# Side-chain swaps in a nanobody against a thioredoxin family protein

The surface covered by the nanobody lay on a thioredoxin family protein from *Halothiobacillus* sp. It comprised two strands, the turn between them and the C-terminal helix, and it offered a mixture of hydrophobic side chains, charged groups and exposed backbone.

Target sequence: MGNGFYPDEWANVELKHLMQGSTLKQQTMDELKAAHPALFVLFGGIHCGVCQVIKPKLETLLSKNFPDIAFVYFDCEQHPDICGQSRVFSLPTIRFFLEGQLSLEKSRVFSLKELAQDIDRLYRLWHQ

Starting nanobody (VHH): QVQLVESGGGLVRPGGSLRLSCAASGSEFERYVLGWYRQAPGKQRELVARISPNGYIRYADSVKGRFTISRDNAKNAVYLQMNSLKPEDTAVYYCNAFKLSDLDEQYWGQGTQVTVSS

Here is the predicted structure of the unmutated complex.
């Protein structure tokens, strides 16, 4: 459960290590993209009710059907600079990256069934 | 818009080598996944090799160790070095390009024939 849903403590160490300006949070995202050829990011918040409902559903969907996709959750209250630098303007926001390129993005309201279908199509075109 | 033109195909004896080239026109070449596919008579087109913008390479199992894909972003070109060729490598070879941010827009060359025969 924890290995793909939060960055390890190295991500917190990396944030501390790189806390020298406005580029710090983008370098953390760049590092995640470099470490994970398939990366799914959920931006949410503790006060976002939809976020709290979909987070465990996404965790289950990805771990069961796409175990090689890394899942990272950012709470935008705890990481306002990451969400700001990532230009996240609404919650929930999901972004799926293949080799650092944004391949899928959805915000606010979306079907998890359609999302799973989109991920499956994108992942198989890439992984095939 | 991207246009792709393959070259370097031909007739070669088993055990021989060929080098395929694909020249691309258009912008943003460095953002494309570039690949080689092949289609033998009566078979479906299959992946041979693919190279991503970040250098992630995938080979079909049947060509691993014999074929090498490479890219040259300065020349807008992708290459396939084919060594230890076998009769089952006989096919039309196609160059392909797509962006991971736009998988629905794929570009294909017209193909180049490779024939491996005694």
């Amino acid at each position: 459960m924890g290995n793909g849903f939060y960055p390890d403590e190295w991500a917190n160490v990396e944030l501390k290590h790189l806390m020298q300006g406005s580029t710090l949070k983008q370098q953390t995202m760049d590092e995640l993209k470099a470490a994970h050829p398939a990366l799914f990011v959920l931006f949410g918040g503790i006060h976002c009710g939809v976020c709290q409902v979909i987070k465990p559903k996404l965790e289950t969907l990805l771990s069961k059907n796409f175990p090689d996709i890394a899942f990272v959750y950012f709470d935008c209250e705890q990481h306002p600079d990451i969400c700001g630098q990532s230009r996240v303007f609404s919650l929930p926001t999901i972004r799926f990256f293949l080799e650092g390129q944004l391949s899928l993005e959805k915000s606010r309201v979306f079907s998890l069934k359609e999302l799973a279908q989109d991920i499956d199509r994108l992942y198989r075109l890439w992984h095939q | 818009q991207v246009q792709l033109v393959e070259s370097g195909g031909g007739l070669v004896r088993p055990g021989g080598s060929l080098r395929l080239s694909c020249a691309a026109s258009g912008s943003e070449f460095e953002r494309y996944v570039l690949g080689w596919y092949r289609q033998a008579p009566g078979k479906q087109r299959e992946l041979v090799a693919r190279i991503s913008p970040n250098g992630y390479i995938r080979y079909a199992d049947s060509v691993k160790g014999r074929f090498t894909i490479s890219r040259d972003n300065a020349k807008n070109a992708v290459y396939l070095q084919m060594n230890s060729l076998k009769p089952e490598d006989t096919a039309v070879y196609y160059c392909n390009a797509f962006k991971l941010s736009d998988l629905d827009e794929q570009y294909w060359g017209q193909g180049t024939q490779v024939t491996v025969s005694s």

The nanobody's CDR2 loop met the target's turn at Glu99 and the end of its helix at Trp126 and His127. CDR3 met target strand residues Leu98, Gln101 and Ser103, along with helix residues Arg121, Leu122 and Leu125. Residues are numbered sequentially along each chain, not by an antibody scheme.

Each mutant was made from the working design, the best obtained up to that point, and compared with it. All structures and outcomes were computed, and none was measured.

## Ser101 to Tyr

Ser101 in CDR3 hydrogen-bonded through its backbone to target Gln101. With Tyr in its place, predicted affinity was severely compromised. The mutant could not be placed reliably on the target, perhaps because a rigid ring was hard to accommodate beside the strand. Ser101 was kept.

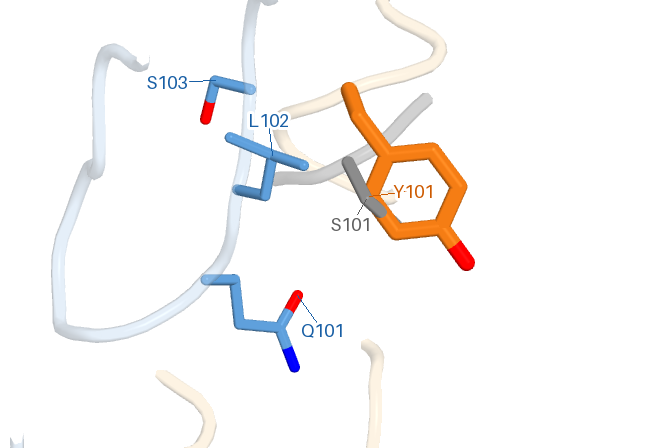
Ser101 to Tyr, with the old side chain in gray, the new one in orange, and target Gln101, Leu102 and Ser103 in blue. These views use one predicted model apiece and draw its polar contacts as dashes; the description keeps to bonds found in a majority of the models.

## Arg50 to Trp

Arg50 in CDR2 donated a hydrogen bond to the backbone of target Trp126. In the Trp mutant, modelled recognition was far poorer. No dependable binding mode emerged, and the swap was dropped. The bulky indole probably could not reproduce arginine's flexible, polar reach.

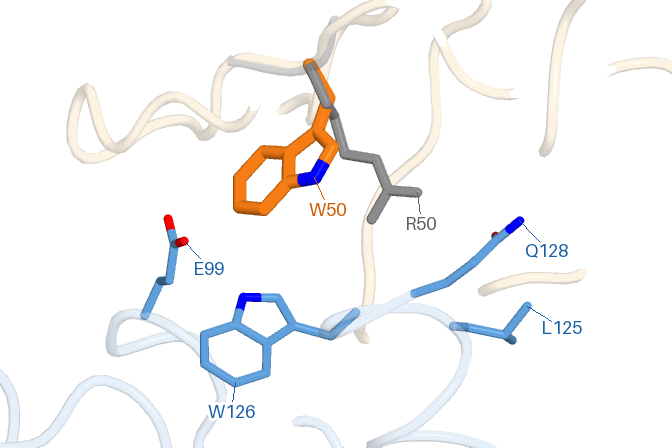
Arg50 to Trp, overlaid on the earlier pose, near target Glu99, Leu125, Trp126 and Gln128.

## Ser52 to Lys

Ser52 in CDR2 hydrogen-bonded to target Glu99. Were Lys adopted here, the target was predicted to be held far more weakly. The geometry of the complex became uncertain, and serine stayed. A charge complementary to glutamate apparently did not make up for a well-placed hydroxyl.

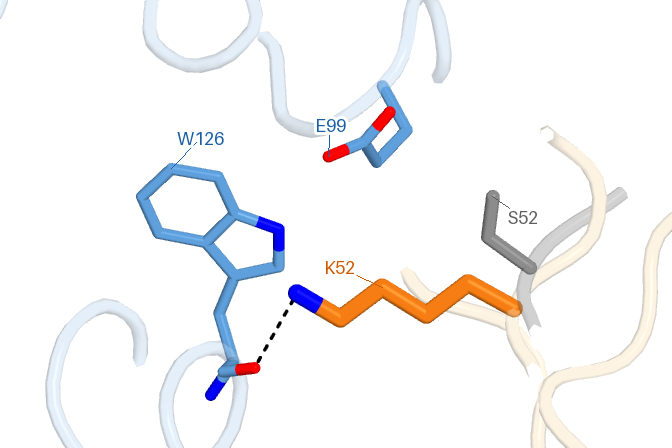
Ser52 to Lys beside target Glu99 and Trp126.

## Arg58 to Thr and Ser101 to Ile

Arg58 in CDR2 lay against target His127 and bonded to its backbone, while the backbone of binder Ser101 bonded to target Gln101. Against the working design, the Thr58/Ile101 mutant was computed to bind far worse. It had no trustworthy orientation and was discarded. Shorter reach at 58 or branching at 101 could have been responsible.

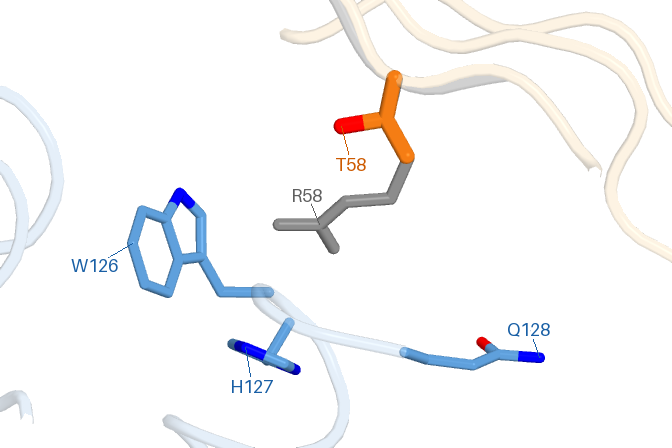
Arg58 to Thr, overlaid on the earlier pose, with target Trp126, His127 and Gln128.

## Ser52 to Ala

This swap removed the hydroxyl with which binder Ser52 engaged target Glu99. The prediction pointed to a large loss of affinity. The model settled on no reliable complex, and Ser52 remained. Since alanine adds no bulk, the missing hydrogen bond was the likely cause.

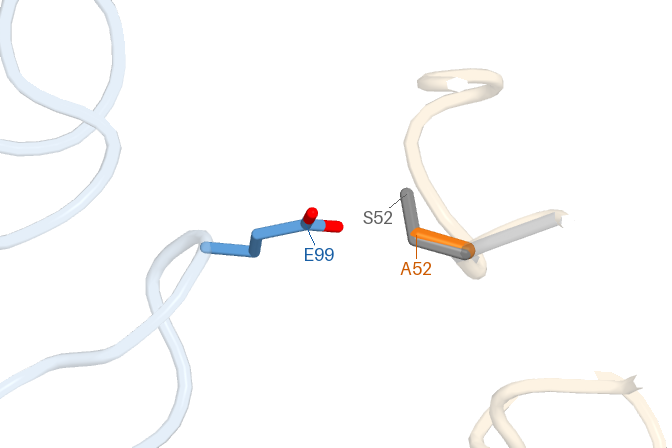
Ser52 to Ala, overlaid on the earlier pose, facing target Glu99.

## Ser52 to Met and Ser101 to Met

Methionine replaced both binder serines, which had bonded to target Glu99 and Gln101, respectively. Predicted affinity was essentially unaltered, and neither swap was retained.

Met52 only grazed target Leu98 and Glu99, whereas Met101 lay along target Leu102, Ser103 and Leu104. Other contacts shifted, and binder Arg50 lost its bond to target Trp126. New packing by the flexible, unbranched Met101 may have offset losses in CDR2, although neither swap was tested alone.

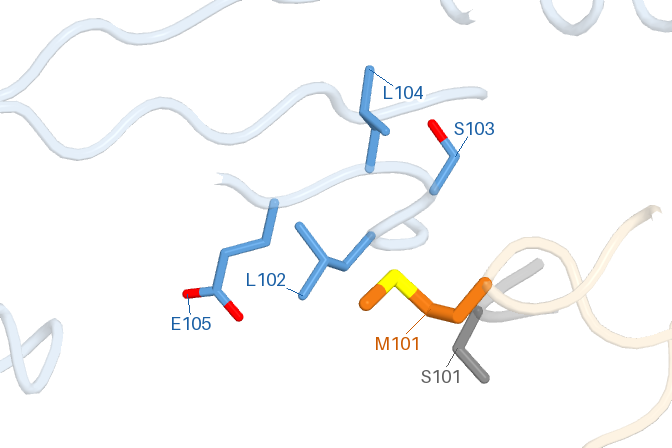
Ser101 to Met, with the old binder overlaid on the new pose, beside target Leu102, Ser103, Leu104 and Glu105.

## Asn54 to Arg and Leu103 to Tyr

Asn54 in CDR2 bonded to the backbone of target Glu99, and Leu103 in CDR3 rested on target Leu122 and Leu125. In the Arg54/Tyr103 mutant, modelled recognition was better, and it became the working design.

Arg54 packed against and bonded to target Glu99, and also reached the backbone of target Lys33. Tyr103 kept the leucine contacts and added target Arg121. Arginine's long reach to backbone carbonyls plausibly helped, but the gain belonged to the pair.

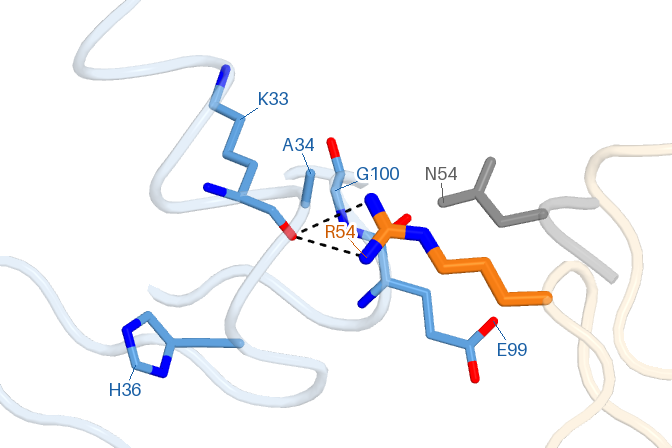
Asn54 to Arg among target Lys33, Ala34, His36, Glu99 and Gly100.

## Tyr56 to His

Tyr56 in CDR2, initially against target Glu99, now leaned on target Trp126. With His substituted, the target was expected to be held about as tightly. His56 made only glancing contact with target Glu99, which suggested that the tyrosine's packing had contributed little. The working design was unchanged.

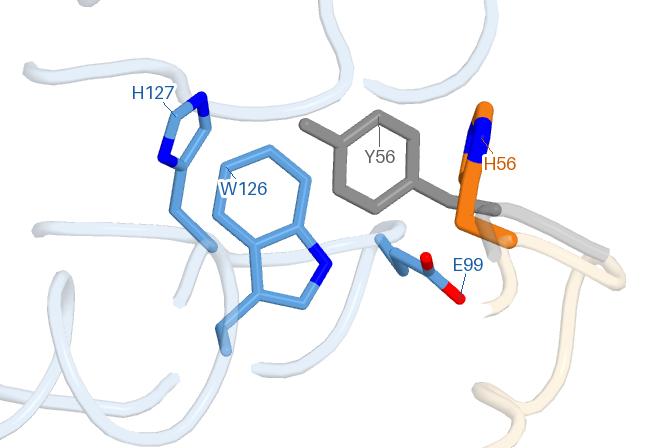
Tyr56 to His near target Glu99, Trp126 and His127.

## Tyr56 to Arg

The same tyrosine, still against target Trp126, was swapped for Arg. Compared with the working design, this mutant was judged better in computed binding and was carried forward.

Arg56 lay across target Trp126 and His127 and hydrogen-bonded to the latter, although binder Phe98 lost contact with target Leu125. A long chain with a flat, polar tip probably suited the aromatic end of the helix.

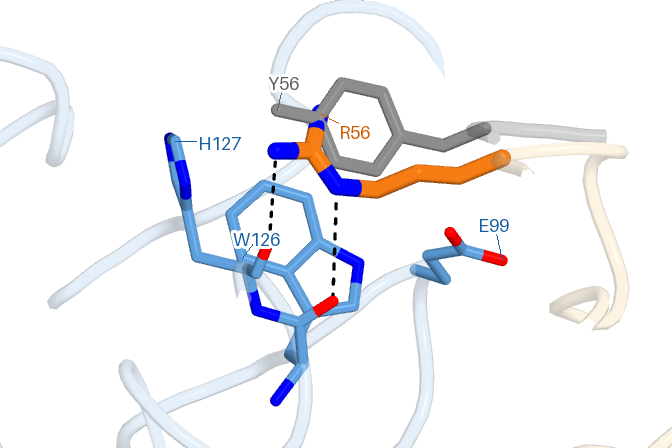
Tyr56 to Arg near target Glu99, Trp126 and His127.

## Arg56 to Thr and Leu100 to Ala

Binder Arg56 engaged target Trp126 and His127. Leu100 in CDR3 sat among target Leu98, Glu99, Gln101 and Trp126, its backbone bonded to target Gln101 and Ser103. Shortening them to Thr and Ala was predicted to cost a great deal of affinity.

No credible arrangement was found, and both swaps were dropped. Each removed packing surface, so either might have caused the loss.

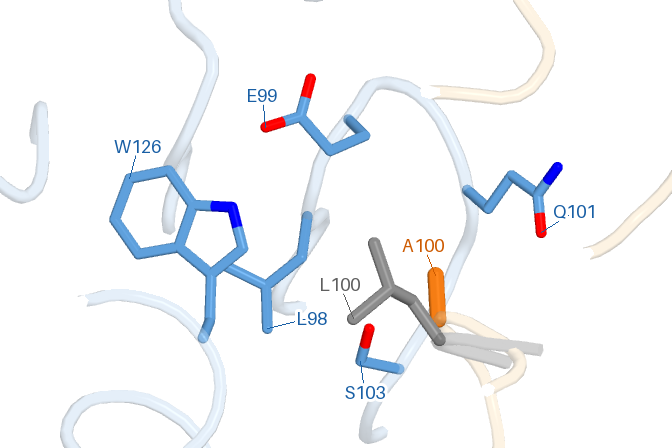
Leu100 to Ala among target Leu98, Glu99, Gln101, Ser103 and Trp126.

## Leu100 to Ser

Binder Leu100, lodged between the target's strands and Trp126, was next changed alone, to Ser. Computed affinity was heavily compromised, and leucine stayed. The nanobody's position became ill-defined. Serine can form the same backbone bonds, so the site appeared to need hydrophobic bulk as well.

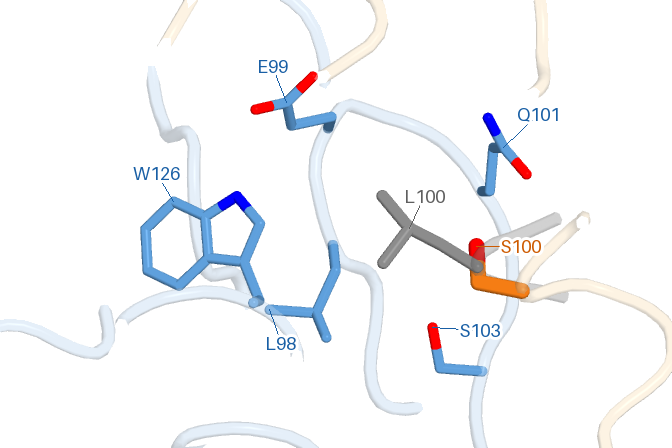
Leu100 to Ser, overlaid on the earlier pose, among target Leu98, Glu99, Gln101, Ser103 and Trp126.

## Pro53 to Asn

Pro53 in CDR2 only brushed target Glu99 and Gln101. In the Asn mutant, predicted recognition was much poorer, and proline was retained.

Asn53 bonded to target Gln101 and the backbone of Glu99. However, the backbones of binder Arg54 and Leu100 lost their bonds to target Glu99 and Gln101, respectively, and Arg56 lost its bond to target His127. Proline may have mattered by holding the loop in shape.

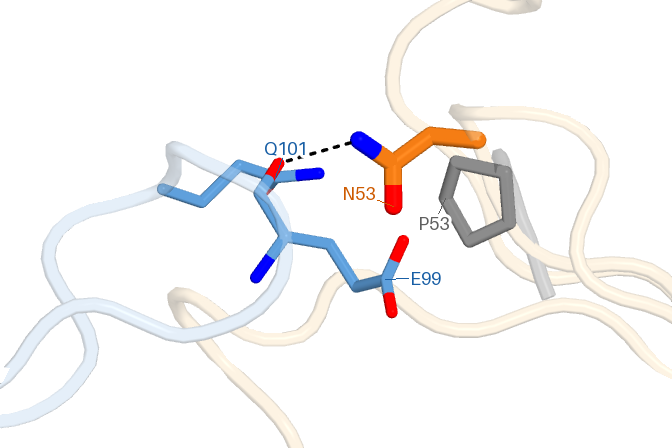
Pro53 to Asn beside target Glu99 and Gln101.

## Leu100 to Phe

Phe was tried in place of binder Leu100, which contacted target Leu98, Glu99, Gln101 and Trp126. With this swap, the target was predicted to be held more tightly, and the mutant became the working design.

Phe100 kept the same neighbors and backbone bonds. Binder Phe98 regained target Leu125, while Arg56 lost its bond to target His127. The larger ring probably filled the site more fully, though the contacts alone did not establish this.

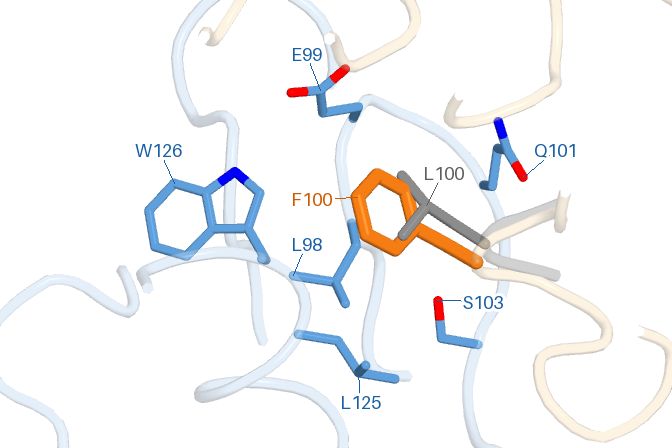
Leu100 to Phe among target Leu98, Glu99, Gln101, Ser103, Leu125 and Trp126.

## Arg58 to Asn and Tyr103 to Ile

By now binder Arg58 lay against target Gln128 and bonded to its backbone, and Tyr103 rested only on target Leu125. Set against the working design, the Asn58/Ile103 mutant was computed to bind better, and both swaps were kept.

Asn58 bonded to the backbone of target His127 and still touched Gln128, although binder Arg50 lost its bond to that terminal residue. Ile103 spanned target Arg121, Leu122 and Leu125. A compact aliphatic group may have fitted the helix better, but the two contributions were not separated.

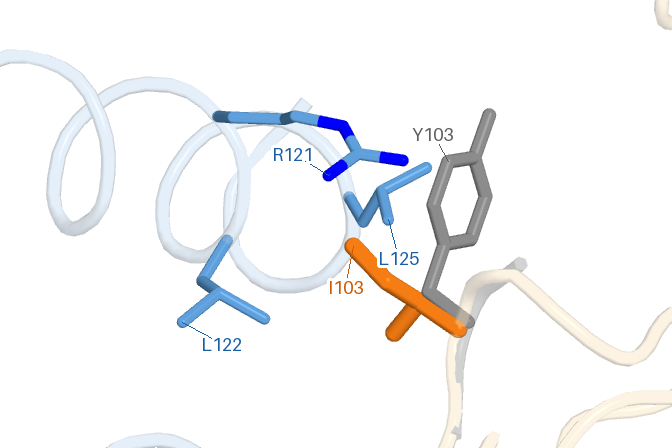
Tyr103 to Ile against target Arg121, Leu122 and Leu125.

## Ser52 to Val

Binder Ser52, still bonded to target Glu99, was swapped for Val. The calculation indicated a probable loss of affinity, so serine stayed.

Val52 touched Glu99 without bonding to it. Despite some new packing elsewhere, binder Arg54 and Asn58 lost bonds to the target backbone, and Arg56 no longer rested on target Trp126. A branched, nonpolar group seemed to unsettle the CDR2 network.

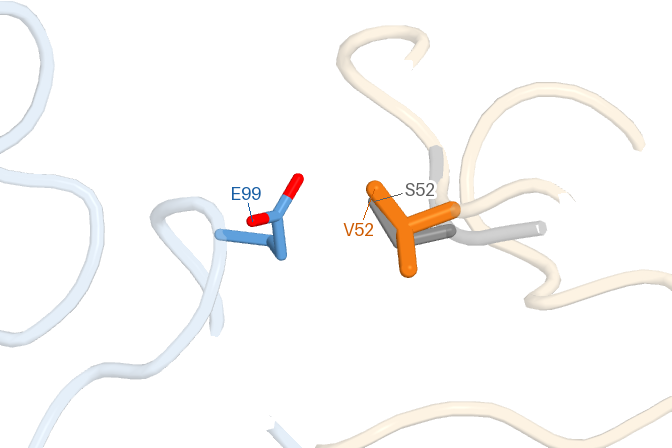
Ser52 to Val facing target Glu99.

## Pro53 to Ile

Ile replaced binder Pro53, which lightly touched target Glu99 and Gln101. Predicted affinity was compromised, and the swap was not kept.

Ile53 pressed against both residues and bonded to Glu99 through its backbone. Binder Arg56 regained its bond to target His127, but Asn58 lost its own, and Arg31 in CDR1 lost its packing against target Gln101. As with Asn53, closer contact apparently did not compensate for proline's rigidity.

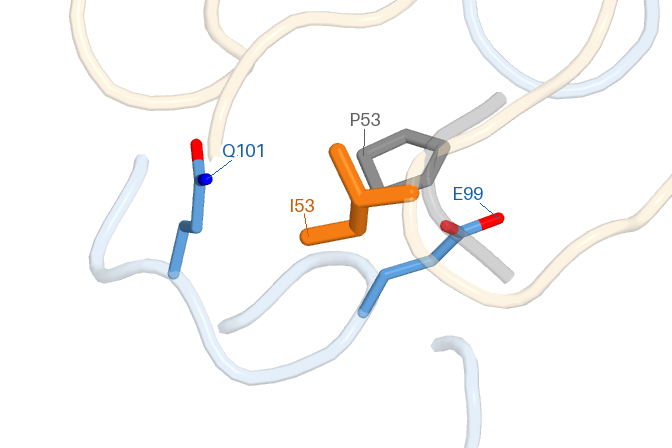
Pro53 to Ile beside target Glu99 and Gln101.

## Arg54 to Ser

Binder Arg54 bridged the backbones of target Lys33 and Glu99. In the Ser mutant, modelled recognition was poorer, and arginine remained. Ser54 still hydrogen-bonded to Glu99 but neither packed against it nor reached Lys33. This single swap supported the inference that arginine's length was useful in itself.

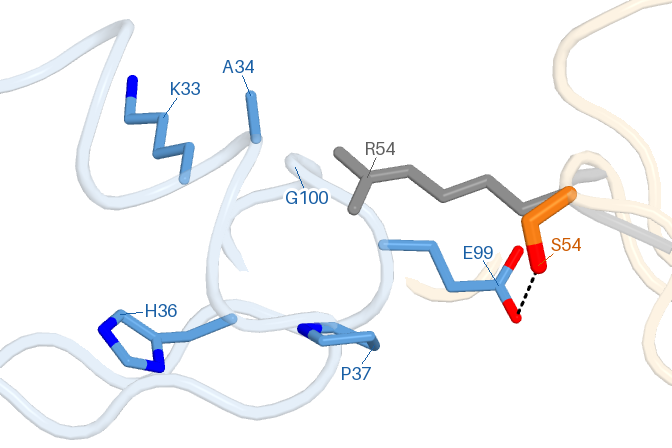
Arg54 to Ser among target Lys33, Ala34, His36, Pro37, Glu99 and Gly100.

## The resulting design and the target's preferences

The best design arose from the Asn58/Ile103 mutant and was predicted to bind far better than the start. Its net swaps were Asn54 to Arg, Tyr56 to Arg, Arg58 to Asn, Leu100 to Phe and Leu103 to Ile.

Final sequence: QVQLVESGGGLVRPGGSLRLSCAASGSEFERYVLGWYRQAPGKQRELVARISPRGRINYADSVKGRFTISRDNAKNAVYLQMNSLKPEDTAVYYCNAFKFSDIDEQYWGQGTQVTVSS

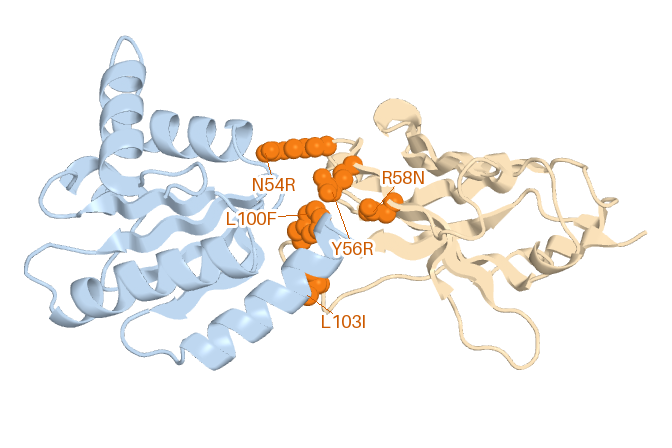
The final complex, with the target in pale blue, the nanobody in pale orange and side chains that differ from the start as orange spheres.

In CDR3, the predictions favored a large hydrophobic residue at 100, Phe over Leu, between target Leu98 and Trp126. The backbones of binder residues 100 and 101 were bonded to the target strand. Ile103 covered the target helix and was favored jointly with Asn58. Nearby, binder Phe98 touched target Leu125 and Asp104 formed a salt bridge with target Arg121, though neither was varied.

In CDR2, they favored polar side chains of suitable reach, often directed at the target backbone. Ser52 met target Glu99, Arg54 extended to target Lys33, and Arg50, Arg56 and Asn58 gathered around the end of the helix. Pro53 was preferred despite its scant contact.

The predictions argued against a small residue at binder position 100, Trp at 50, Tyr at 101, Ser at 54, and Asn or Ile at 53. Replacing Ser52 was tolerated only in the double methionine mutant. New contacts at a swapped position did not ensure a predicted gain when the surrounding hydrogen bonds were disturbed.